The target is the HTH TFE/IIEalpha-type domain of transcription factor E from Methanococcus aeolicus.

Target sequence: NNPIIQQVLLEILGDDINGFNVLEALTELTEVTDDEISRQLDLKLNTVRKLLYKLYDARLVDYNREKDEETNWYSYTWRATFTKLP

Starting nanobody, numbered sequentially along the chain: EVQLVESGGGLVQPGGSLTLSCAASGFDFSLNQMAWYRQAPGKKRELVAGIDVFGLTVYMDSVKGRFTISRDNAKNSVYLQMNSLRAEDTAVYYCATEGVDSDSFLIPGSSLWGQGTLVTVSS

Backbone model:
């Protein structure tokens, strides 16, 4: 519903449906990892990461970083910075 | 296929310095977090330093202020500058990234490792 957000999405994503699907998934979930998005959308991890980083640069998503004690890798949980897609 | 090749290990006196390098190939390096781990004889492999895709770093407490991790995405390389080396830093150092399966989905709890490079700190 926000025409400014719509215009930013078009400039960033163009007609790339995967980018819109990633952002939609984030508005429907509380906080979610790139791996969870990858499995839910059946997209390769690097495809999801490229889209998330584009959206992050545009300030449409944000993340928290926590250490996973089992793997010792950092885990990133992503969220949309707004509550609804236009 | 993913390859991680470490270099730069060697014998050094306490207080000395070494720079470790890791050349990466077979994946989109700029999109993956990277880390250095080490394993001393009889000990568990432990995280030494990590660097994410945004350039944010973490260090184990015992190396803070002495070691610096960095990455060069143009060269698909990650580095560990080790200064003020101590005998307890003696270990095999491994370059690592997150594990992915044959369909490029993340395998939770797995890592892809290089073969390691030995660092010995001794008089």
């Amino acid at each position: 519903n926000n025409p400014i957000i719509q215009q930013v999405l078009l400039e960033i994503l163009g007609d790339d449906i995967n980018g819109f699907n990633v952002l939609e998934a984030l508005t429907e979930l509380t906080e979610v990892t790139d791996d969870e998005i990858s499995r839910q959308l059946d997209l390769k991890l690097n495809t999801v990461r490229k889209l998330l980083y584009k959206l992050y640069d545009a300030r449409l998503v944000d993340y928290n970083r926590e250490k996973d004690e089992e793997t010792n890798w950092y885990s990133y949980t992503w969220r949309a910075t707004f509550t609804k897609l236009p | 296929e993913v390859q991680l090749v470490e270099s730069g290990g060697g014998l050094v006196q306490p207080g000395g310095s070494l720079t470790l390098s890791c050349a990466a190939s077979g994946f989109d390096f700029s999109l993956n977090q990277m880390a250095w781990y080490r394993q001393a004889p009889g000990k568990k492999r432990e995280l030494v330093a990590g660097i994410d895709v945004f350039g944010l770093t973490v260090y184990m407490d015992s190396v803070k202020g002495r070691f610096t991790i960095s990455r060069d995405n143009a060269k698909n390389s990650v580095y560990l500058q080790m200064n003020s080396l101590r005998a307890e830093d003696t270990a095999v150092y491994y370059c690592a990234t997150e594990g992915v399966d044959s369909d490029s989905f993340l395998i939770p709890g797995s890592s892809l490792w290089g073969q390691g490079t030995l660092v010995t700190v001794s008089s």

All structures and binding effects described here are computed predictions; none has been measured.

What happens when the nanobody takes two CDR3 mutations, A96G and G109F?

The pair is predicted to weaken binding, so the starting design remains the reference. The binder's Ala96 rests its methyl group against the target's Trp73, while Gly109 only grazes the target's Thr71. The candidate has no reliable modelled pose. Losing the methyl or inserting a bulky ring could each be responsible.

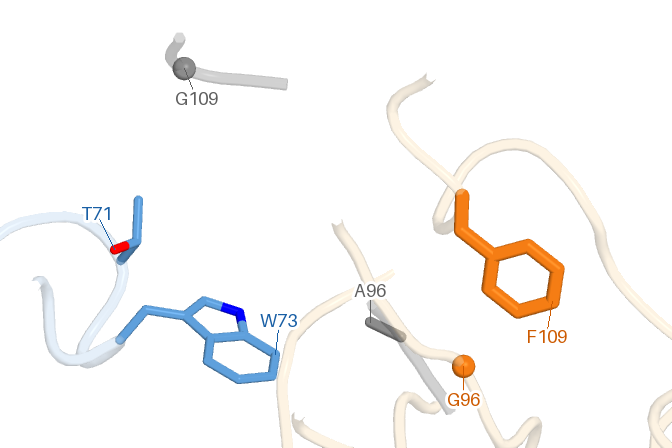
A96G and G109F near target Thr71 and Trp73, with old side chains gray, new ones orange and target residues blue. In every panel, a dashed line is a polar contact in that particular model; the text goes by what most predictions agree on, which may be fewer bonds.

How does the design fare with L31K in CDR1 and G109D in CDR3?

It is less likely to bind, by the model, and again cannot be placed with confidence. In the reference, the binder's Leu31 lies against target Asn46, Lys50 and Tyr53. A lysine there may be repelled by Lys50, although the aspartate replacing a flexible glycine could also contribute.

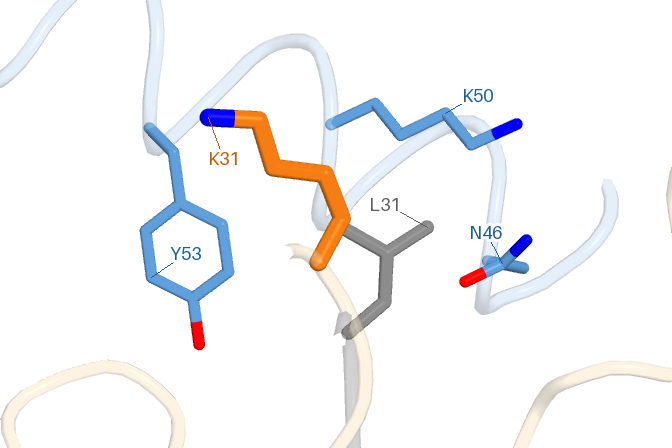
L31K with target Asn46, Lys50 and Tyr53.

What follows from combining V58E in CDR2 with D103T in CDR3?

The modelled interface improves, and this candidate becomes the reference. Where Val58 simply leans on the target's Tyr74, Glu58 keeps that packing, adds a hydrogen bond to the tyrosine and forms a salt bridge with the target's Lys67. Binder residue 103 hardly meets the target's Lys44 in either form. The glutamate is thus the likelier source of the gain, though it is not tested alone.

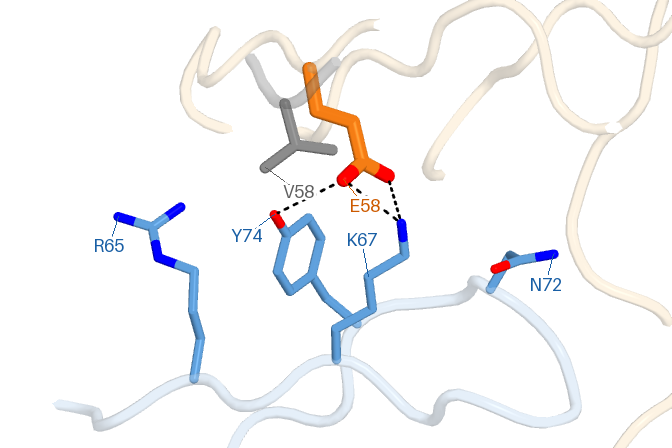
V58E with target Arg65, Lys67, Asn72 and Tyr74.

What does E98I do in CDR3?

It is predicted to weaken binding greatly. The binder's Glu98 both pairs with the target's Arg49 and packs against its Trp73. Isoleucine keeps only the packing. The binder's Ser111 also loses its hydrogen bond and packing with Trp73, and its Gln33 stops packing against target Tyr74. A new backbone hydrogen bond from binder Gly99 to Arg49 is apparently poor compensation.

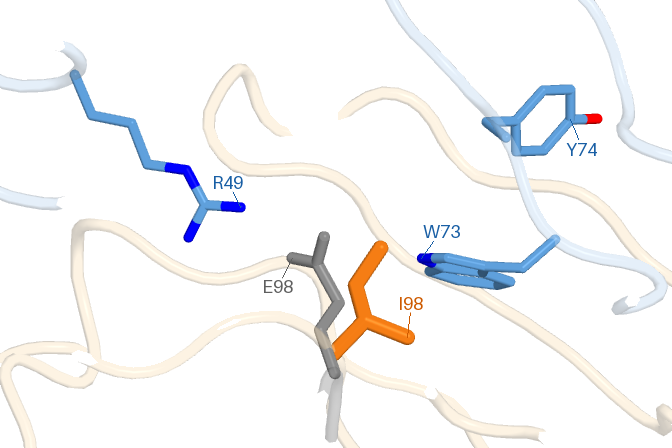
E98I with target Arg49, Trp73 and Tyr74.

How does CDR3 respond to L106P?

Predicted binding is essentially unchanged, and the reference stays. Leu106 sits against the target's Asp35 and Leu45, whereas proline finds no lasting contact, and the binder's Ser111 loses its packing with target Trp73. These contacts may be worth little here, or the stiffer loop may offset their loss.

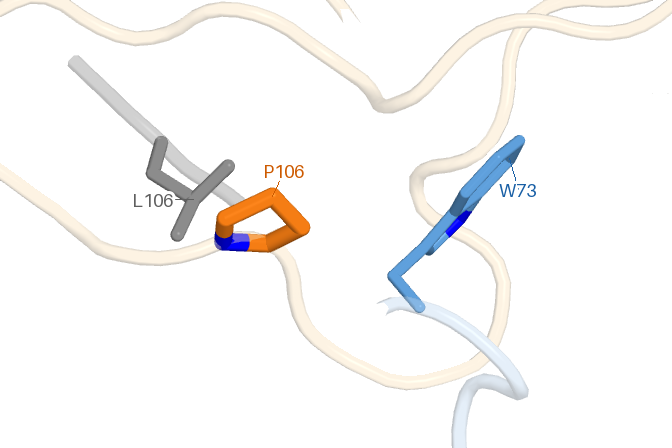
L106P with target Trp73, the old binder laid onto the new pose.

What if binder position 98 becomes aromatic, through E98F?

The modelled interface deteriorates. Phenylalanine only brushes the target's Arg49, keeping neither the salt bridge nor the packing with target Trp73. The nanobody shifts, and its Leu31 loses both packing and a backbone hydrogen bond with Arg49. New contacts, including a salt bridge from binder Glu58 to target Arg65, do not appear to cover the cost.

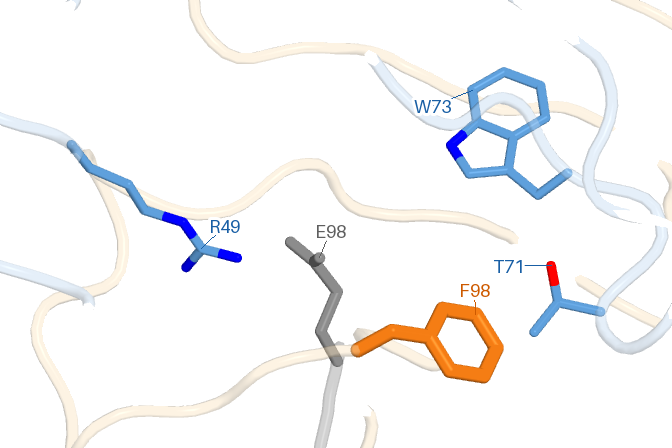
E98F with target Arg49, Thr71 and Trp73.

What is the effect of A35L in CDR1 together with T103S in CDR3?

By the model, this candidate is less likely to bind. Leu35 still meets the target's Trp73, as alanine does, but the pose moves: binder Gln33 no longer packs against that ring, and binder Leu31 pulls away from target Arg49. Leucine may be too large for the space beside Trp73. Ser103 gives up only a faint contact with target Lys44, though a contribution from it cannot be excluded.

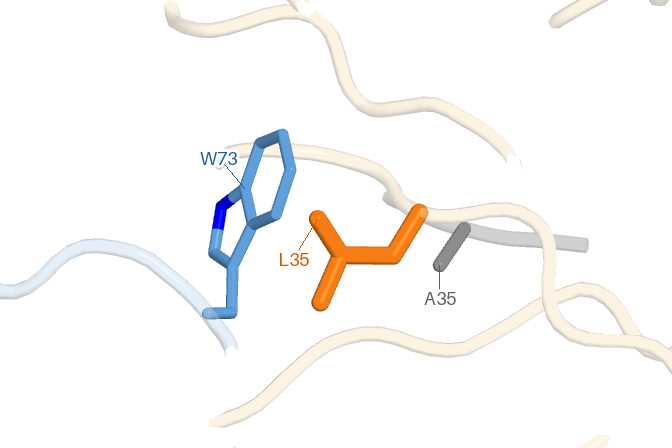
A35L with target Trp73.

Does adding a positive charge to CDR3 with T97K change the prediction?

The modelled interface holds about level, and the mutation is not kept. Threonine and lysine alike scarcely reach the target's Trp73, suggesting that this side chain has little part in the interface. A hydrogen bond from binder Asn32 to target Arg49 disappears without evident cost.

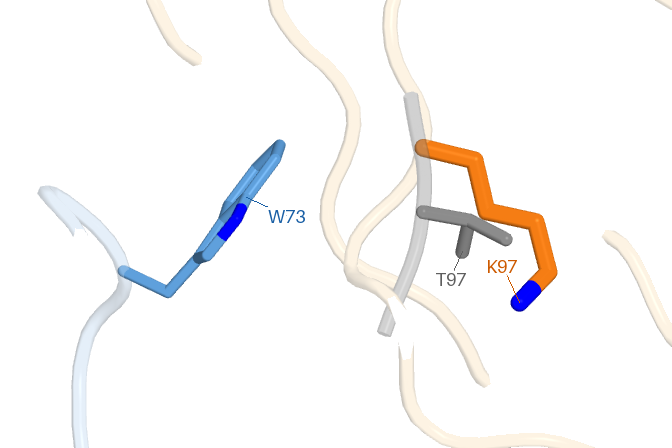
T97K with target Trp73.

How does E98Y, which offers a ring with a hydroxyl group, compare with the reference?

Tyrosine is predicted to weaken binding. It packs against the target's Trp73 but, being neutral, cannot form a salt bridge with target Arg49. The backbone of binder Gly99 picks up a hydrogen bond to that arginine, while binder Ser111 loses its packing with Trp73. A polar group alone seems no substitute for the negative charge.

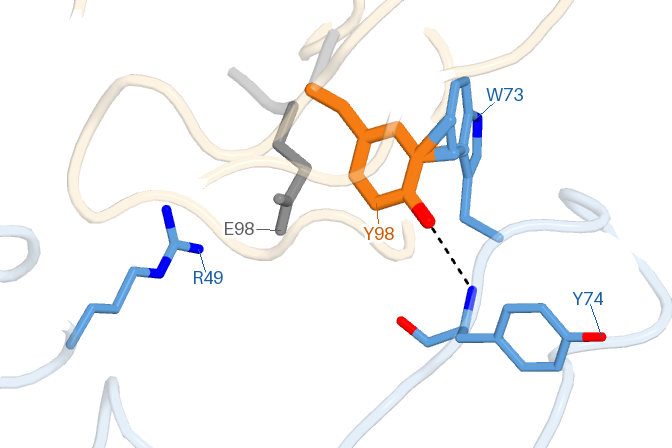
E98Y with target Arg49, Trp73 and Tyr74.

What comes of F54Y in CDR2?

The candidate is less likely to bind, according to the model. Phe54 nestles among the target's Tyr53, Tyr56, Tyr63, Tyr76 and Trp78. Tyrosine loses touch with Tyr56 and Tyr76, and the hydrogen bond from binder Asn32 to target Arg49 also goes. A hydroxyl needs room and a polar partner when buried, and this aromatic pocket may not provide them.

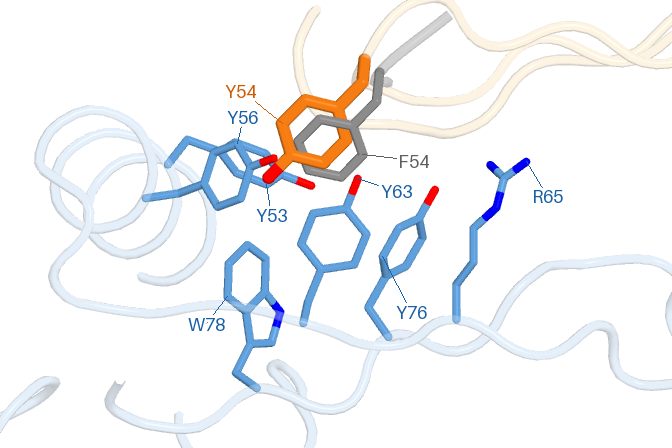
F54Y with target Tyr53, Tyr56, Tyr63, Arg65, Tyr76 and Trp78.

What about a flexible, unbranched side chain at binder position 98, as in E98M?

The modelled interface deteriorates. Methionine resembles glutamate in shape and keeps the packing with target Trp73, but the target's Arg49 loses its salt bridge, its packing with binder Leu31 and its hydrogen bond with binder Asn32. Since isoleucine, phenylalanine, tyrosine and methionine all fall short despite their different shapes, the missing charge is the likeliest common cause.

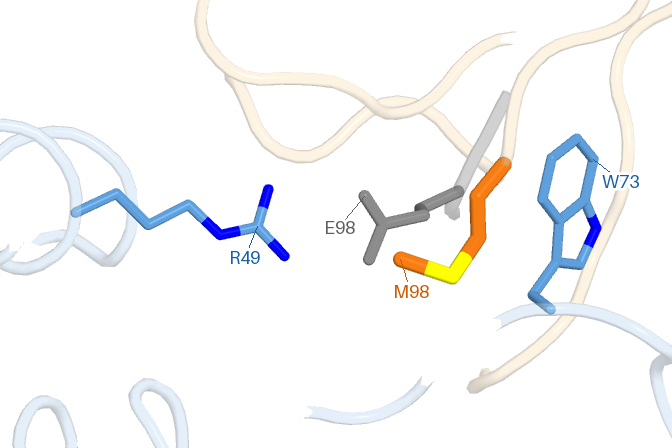
E98M with target Arg49 and Trp73.

How do L106W and S111L, both enlarging CDR3 side chains, affect the design?

Together they are predicted to weaken binding. Trp106 reaches the same target residues as leucine, Asp35 and Leu45. Leu111 still lies against the target's Trp73 but cannot hydrogen-bond to it as serine does. Packing is also lost between binder Ala96 and Trp73, and between binder Leu31 and target Arg49. Disturbance around Trp73 is a plausible cause, but neither mutation is isolated.

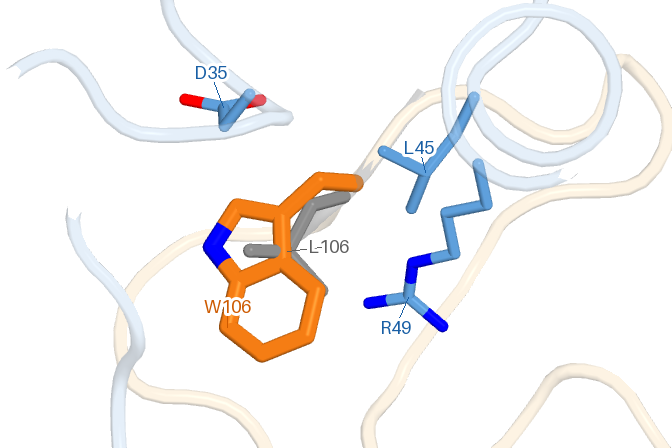
L106W with target Asp35, Leu45 and Arg49.

What results from D52V in CDR2 paired with F105A in CDR3?

The modelled interface deteriorates sharply. Asp52 makes a salt bridge with the target's Arg65 and a hydrogen bond with its Tyr76, whereas valine merely rests against Tyr76. Ala105 gives up the phenylalanine's contact with target Arg39. The nanobody also moves, and its Leu31 loses packing with target Arg49 and Tyr53. Removing the carboxylate probably matters, though its share cannot be separated from that of the lost ring.

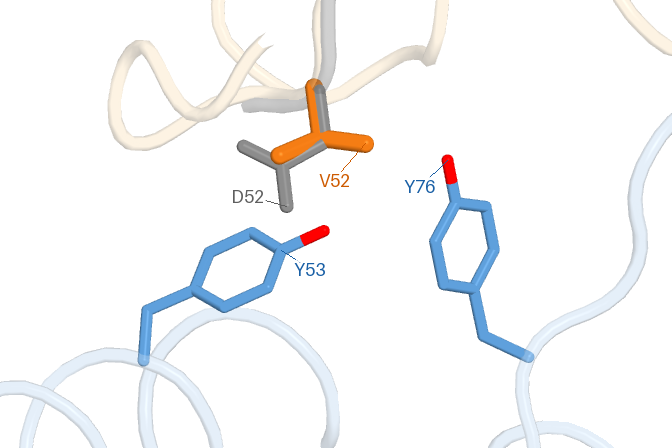
D52V with target Tyr53 and Tyr76, the old binder laid onto the new pose.

Where do two CDR2 mutations, V53T and E58D, leave the design?

It is about as likely to bind as before, by the model, so the reference stands. Thr53 keeps valine's packing with the target's Tyr53 and adds a hydrogen bond to it. The shorter Asp58 still pairs with target Lys67 but no longer reaches target Tyr74. A gain and a loss may cancel, or both may be minor while the salt bridge survives.

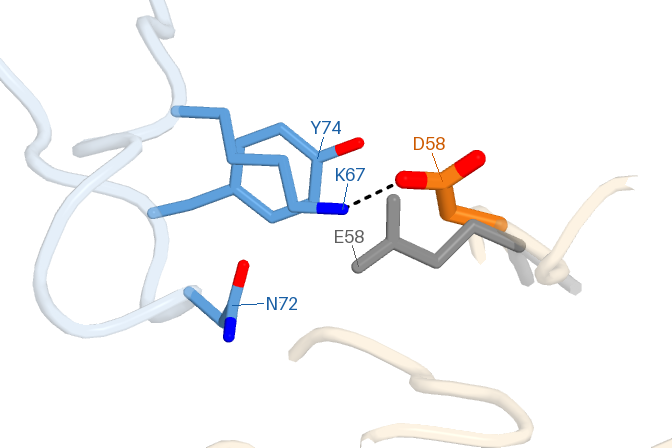
E58D with target Lys67, Asn72 and Tyr74.

What happens when S110G removes a side chain from CDR3?

The mutation is predicted to strengthen binding and is carried into the reference. Residue 110 only skims the target's Trp73 before and after. The gains lie along the loop, where binder Leu106 now packs against target Asn46 and Arg49 and makes a backbone hydrogen bond to Asn46. Glycine may allow a backbone shape that seats CDR3 better, outweighing the loss of binder Asn32's hydrogen bond to Arg49 and binder Ser111's packing with Trp73.

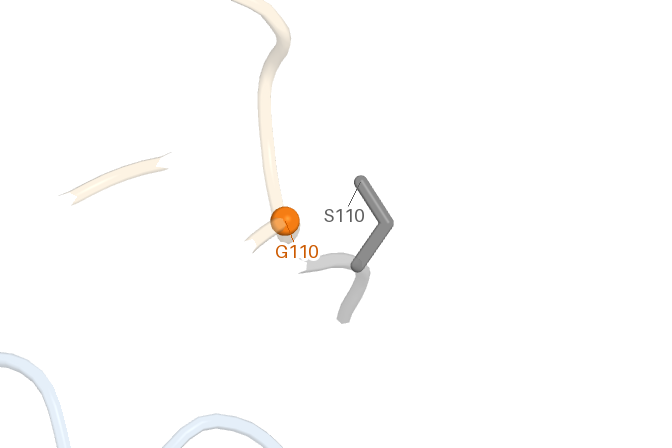
S110G, with no target residue close enough to be drawn.

How does an acidic residue in CDR1, from L31D, compare with this new reference?

It makes the nanobody less likely to bind, by the model. Aspartate gains a salt bridge with the target's Lys50 and keeps a backbone hydrogen bond to its Arg49. However, it gives up leucine's packing with target Asn46, Arg49 and Tyr53, along with the backbone bond to Tyr53. Binder Leu106 also lets go of Asn46. Broad packing along this helix seems worth more than an added charge pair.

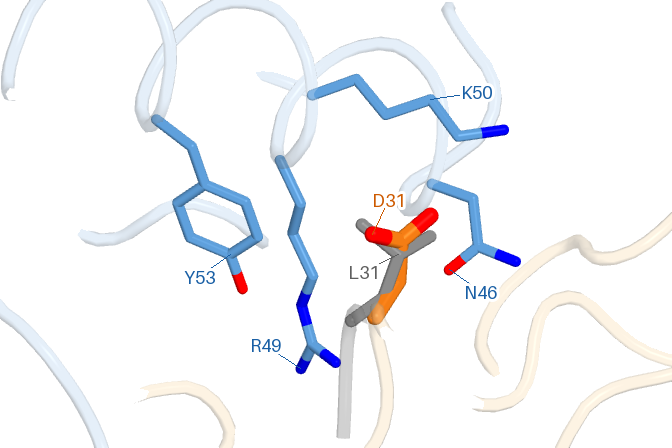
L31D with target Asn46, Arg49, Lys50 and Tyr53.

What does the model make of A35F in CDR1?

Binding is predicted to weaken severely. Phe35 contacts the target's Trp73, but the nanobody is displaced. Its Gln33 loses packing with target Tyr74 and the hydrogen bond to that residue's backbone, and its Ala96 parts from Trp73. This single mutation supports what A35L suggests: a large side chain here probably props the two surfaces apart.

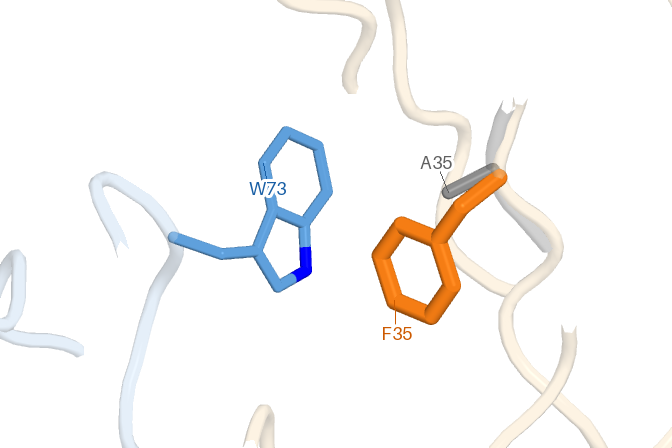
A35F with target Trp73, the old binder laid onto the new pose.

What if L31M in CDR1 is combined with G109Y in CDR3?

The modelled interface deteriorates greatly. Met31 keeps contact with target Lys50 and Tyr53 but lacks leucine's backbone hydrogen bonds and its packing with target Asn46 and Arg49. Tyr109 presses against target Trp73, and the pose changes. Despite new contacts elsewhere, the target's Tyr76 loses its hydrogen bond with binder Asp52 and its packing with binder Phe54. Either mutation could drive the rearrangement.

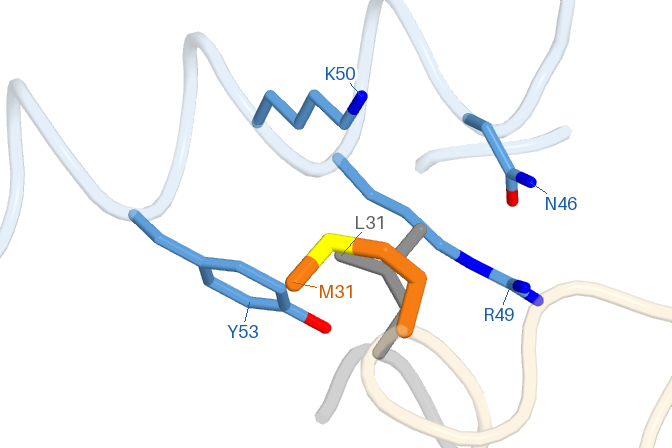
L31M with target Asn46, Arg49, Lys50 and Tyr53.

How does S104G in CDR3 turn out?

The candidate is more likely to bind, by the model, and becomes the reference. Residue 104 has only glancing contact with the target's Asn46 in either form, but its neighbor Phe105 now settles against that asparagine. Added backbone freedom may let the ring move into place, although the contacts offer only a partial explanation.

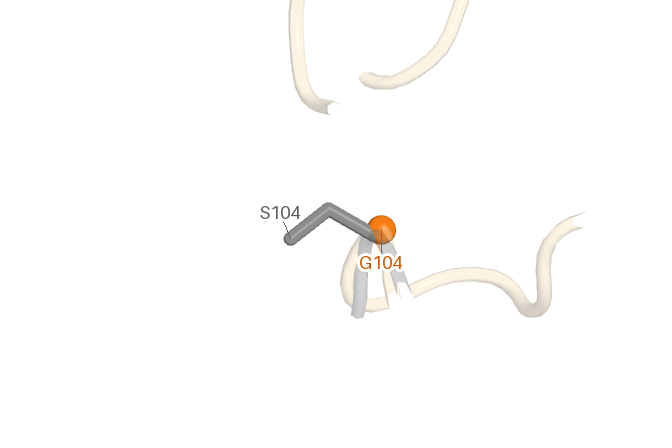
S104G, with no target residue near enough to be shown.

The best design overall carries V58E, D103T, S104G and S110G. It is predicted to bind far better than the starting nanobody, and its interface is modelled with confidence.

Final sequence: EVQLVESGGGLVQPGGSLTLSCAASGFDFSLNQMAWYRQAPGKKRELVAGIDVFGLTEYMDSVKGRFTISRDNAKNSVYLQMNSLRAEDTAVYYCATEGVDSTGFLIPGGSLWGQGTLVTVSS

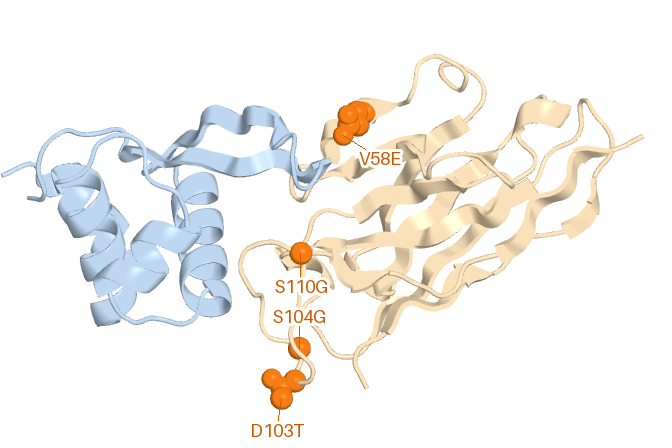
The whole final complex, with the target pale blue, the binder pale orange and the side chains that differ from the start as orange spheres.

The predictions favor a binder that meets this target's basic residues with acidic ones: Glu98 for the target's Arg49, Asp52 for its Arg65 and an acid at position 58 for its Lys67. The evidence is firmest for Glu98, where every neutral replacement tried is predicted to weaken binding. Binder Asp28 also pairs with target Lys50, but is never varied. Elsewhere, nonpolar fit is preferred, with Leu31 spanning the target helix from Asn46 to Tyr53, and Phe54, without a hydroxyl, filling the aromatic pocket.

Around the target's Trp73 and Tyr74, the favored binder keeps small side chains at Ala35 and probably Ala96, with hydrogen bonds from Gln33 and Ser111. In CDR3, the model favors glycine at positions 104 and 110, apparently because it helps Phe105 and Leu106 lie against the target near Asn46. The predictions argue against neutralizing the paired acids, placing a charge at binder position 31, and adding bulk at position 35. Replacing Gly109 also calls for caution, although it is only ever changed alongside another residue.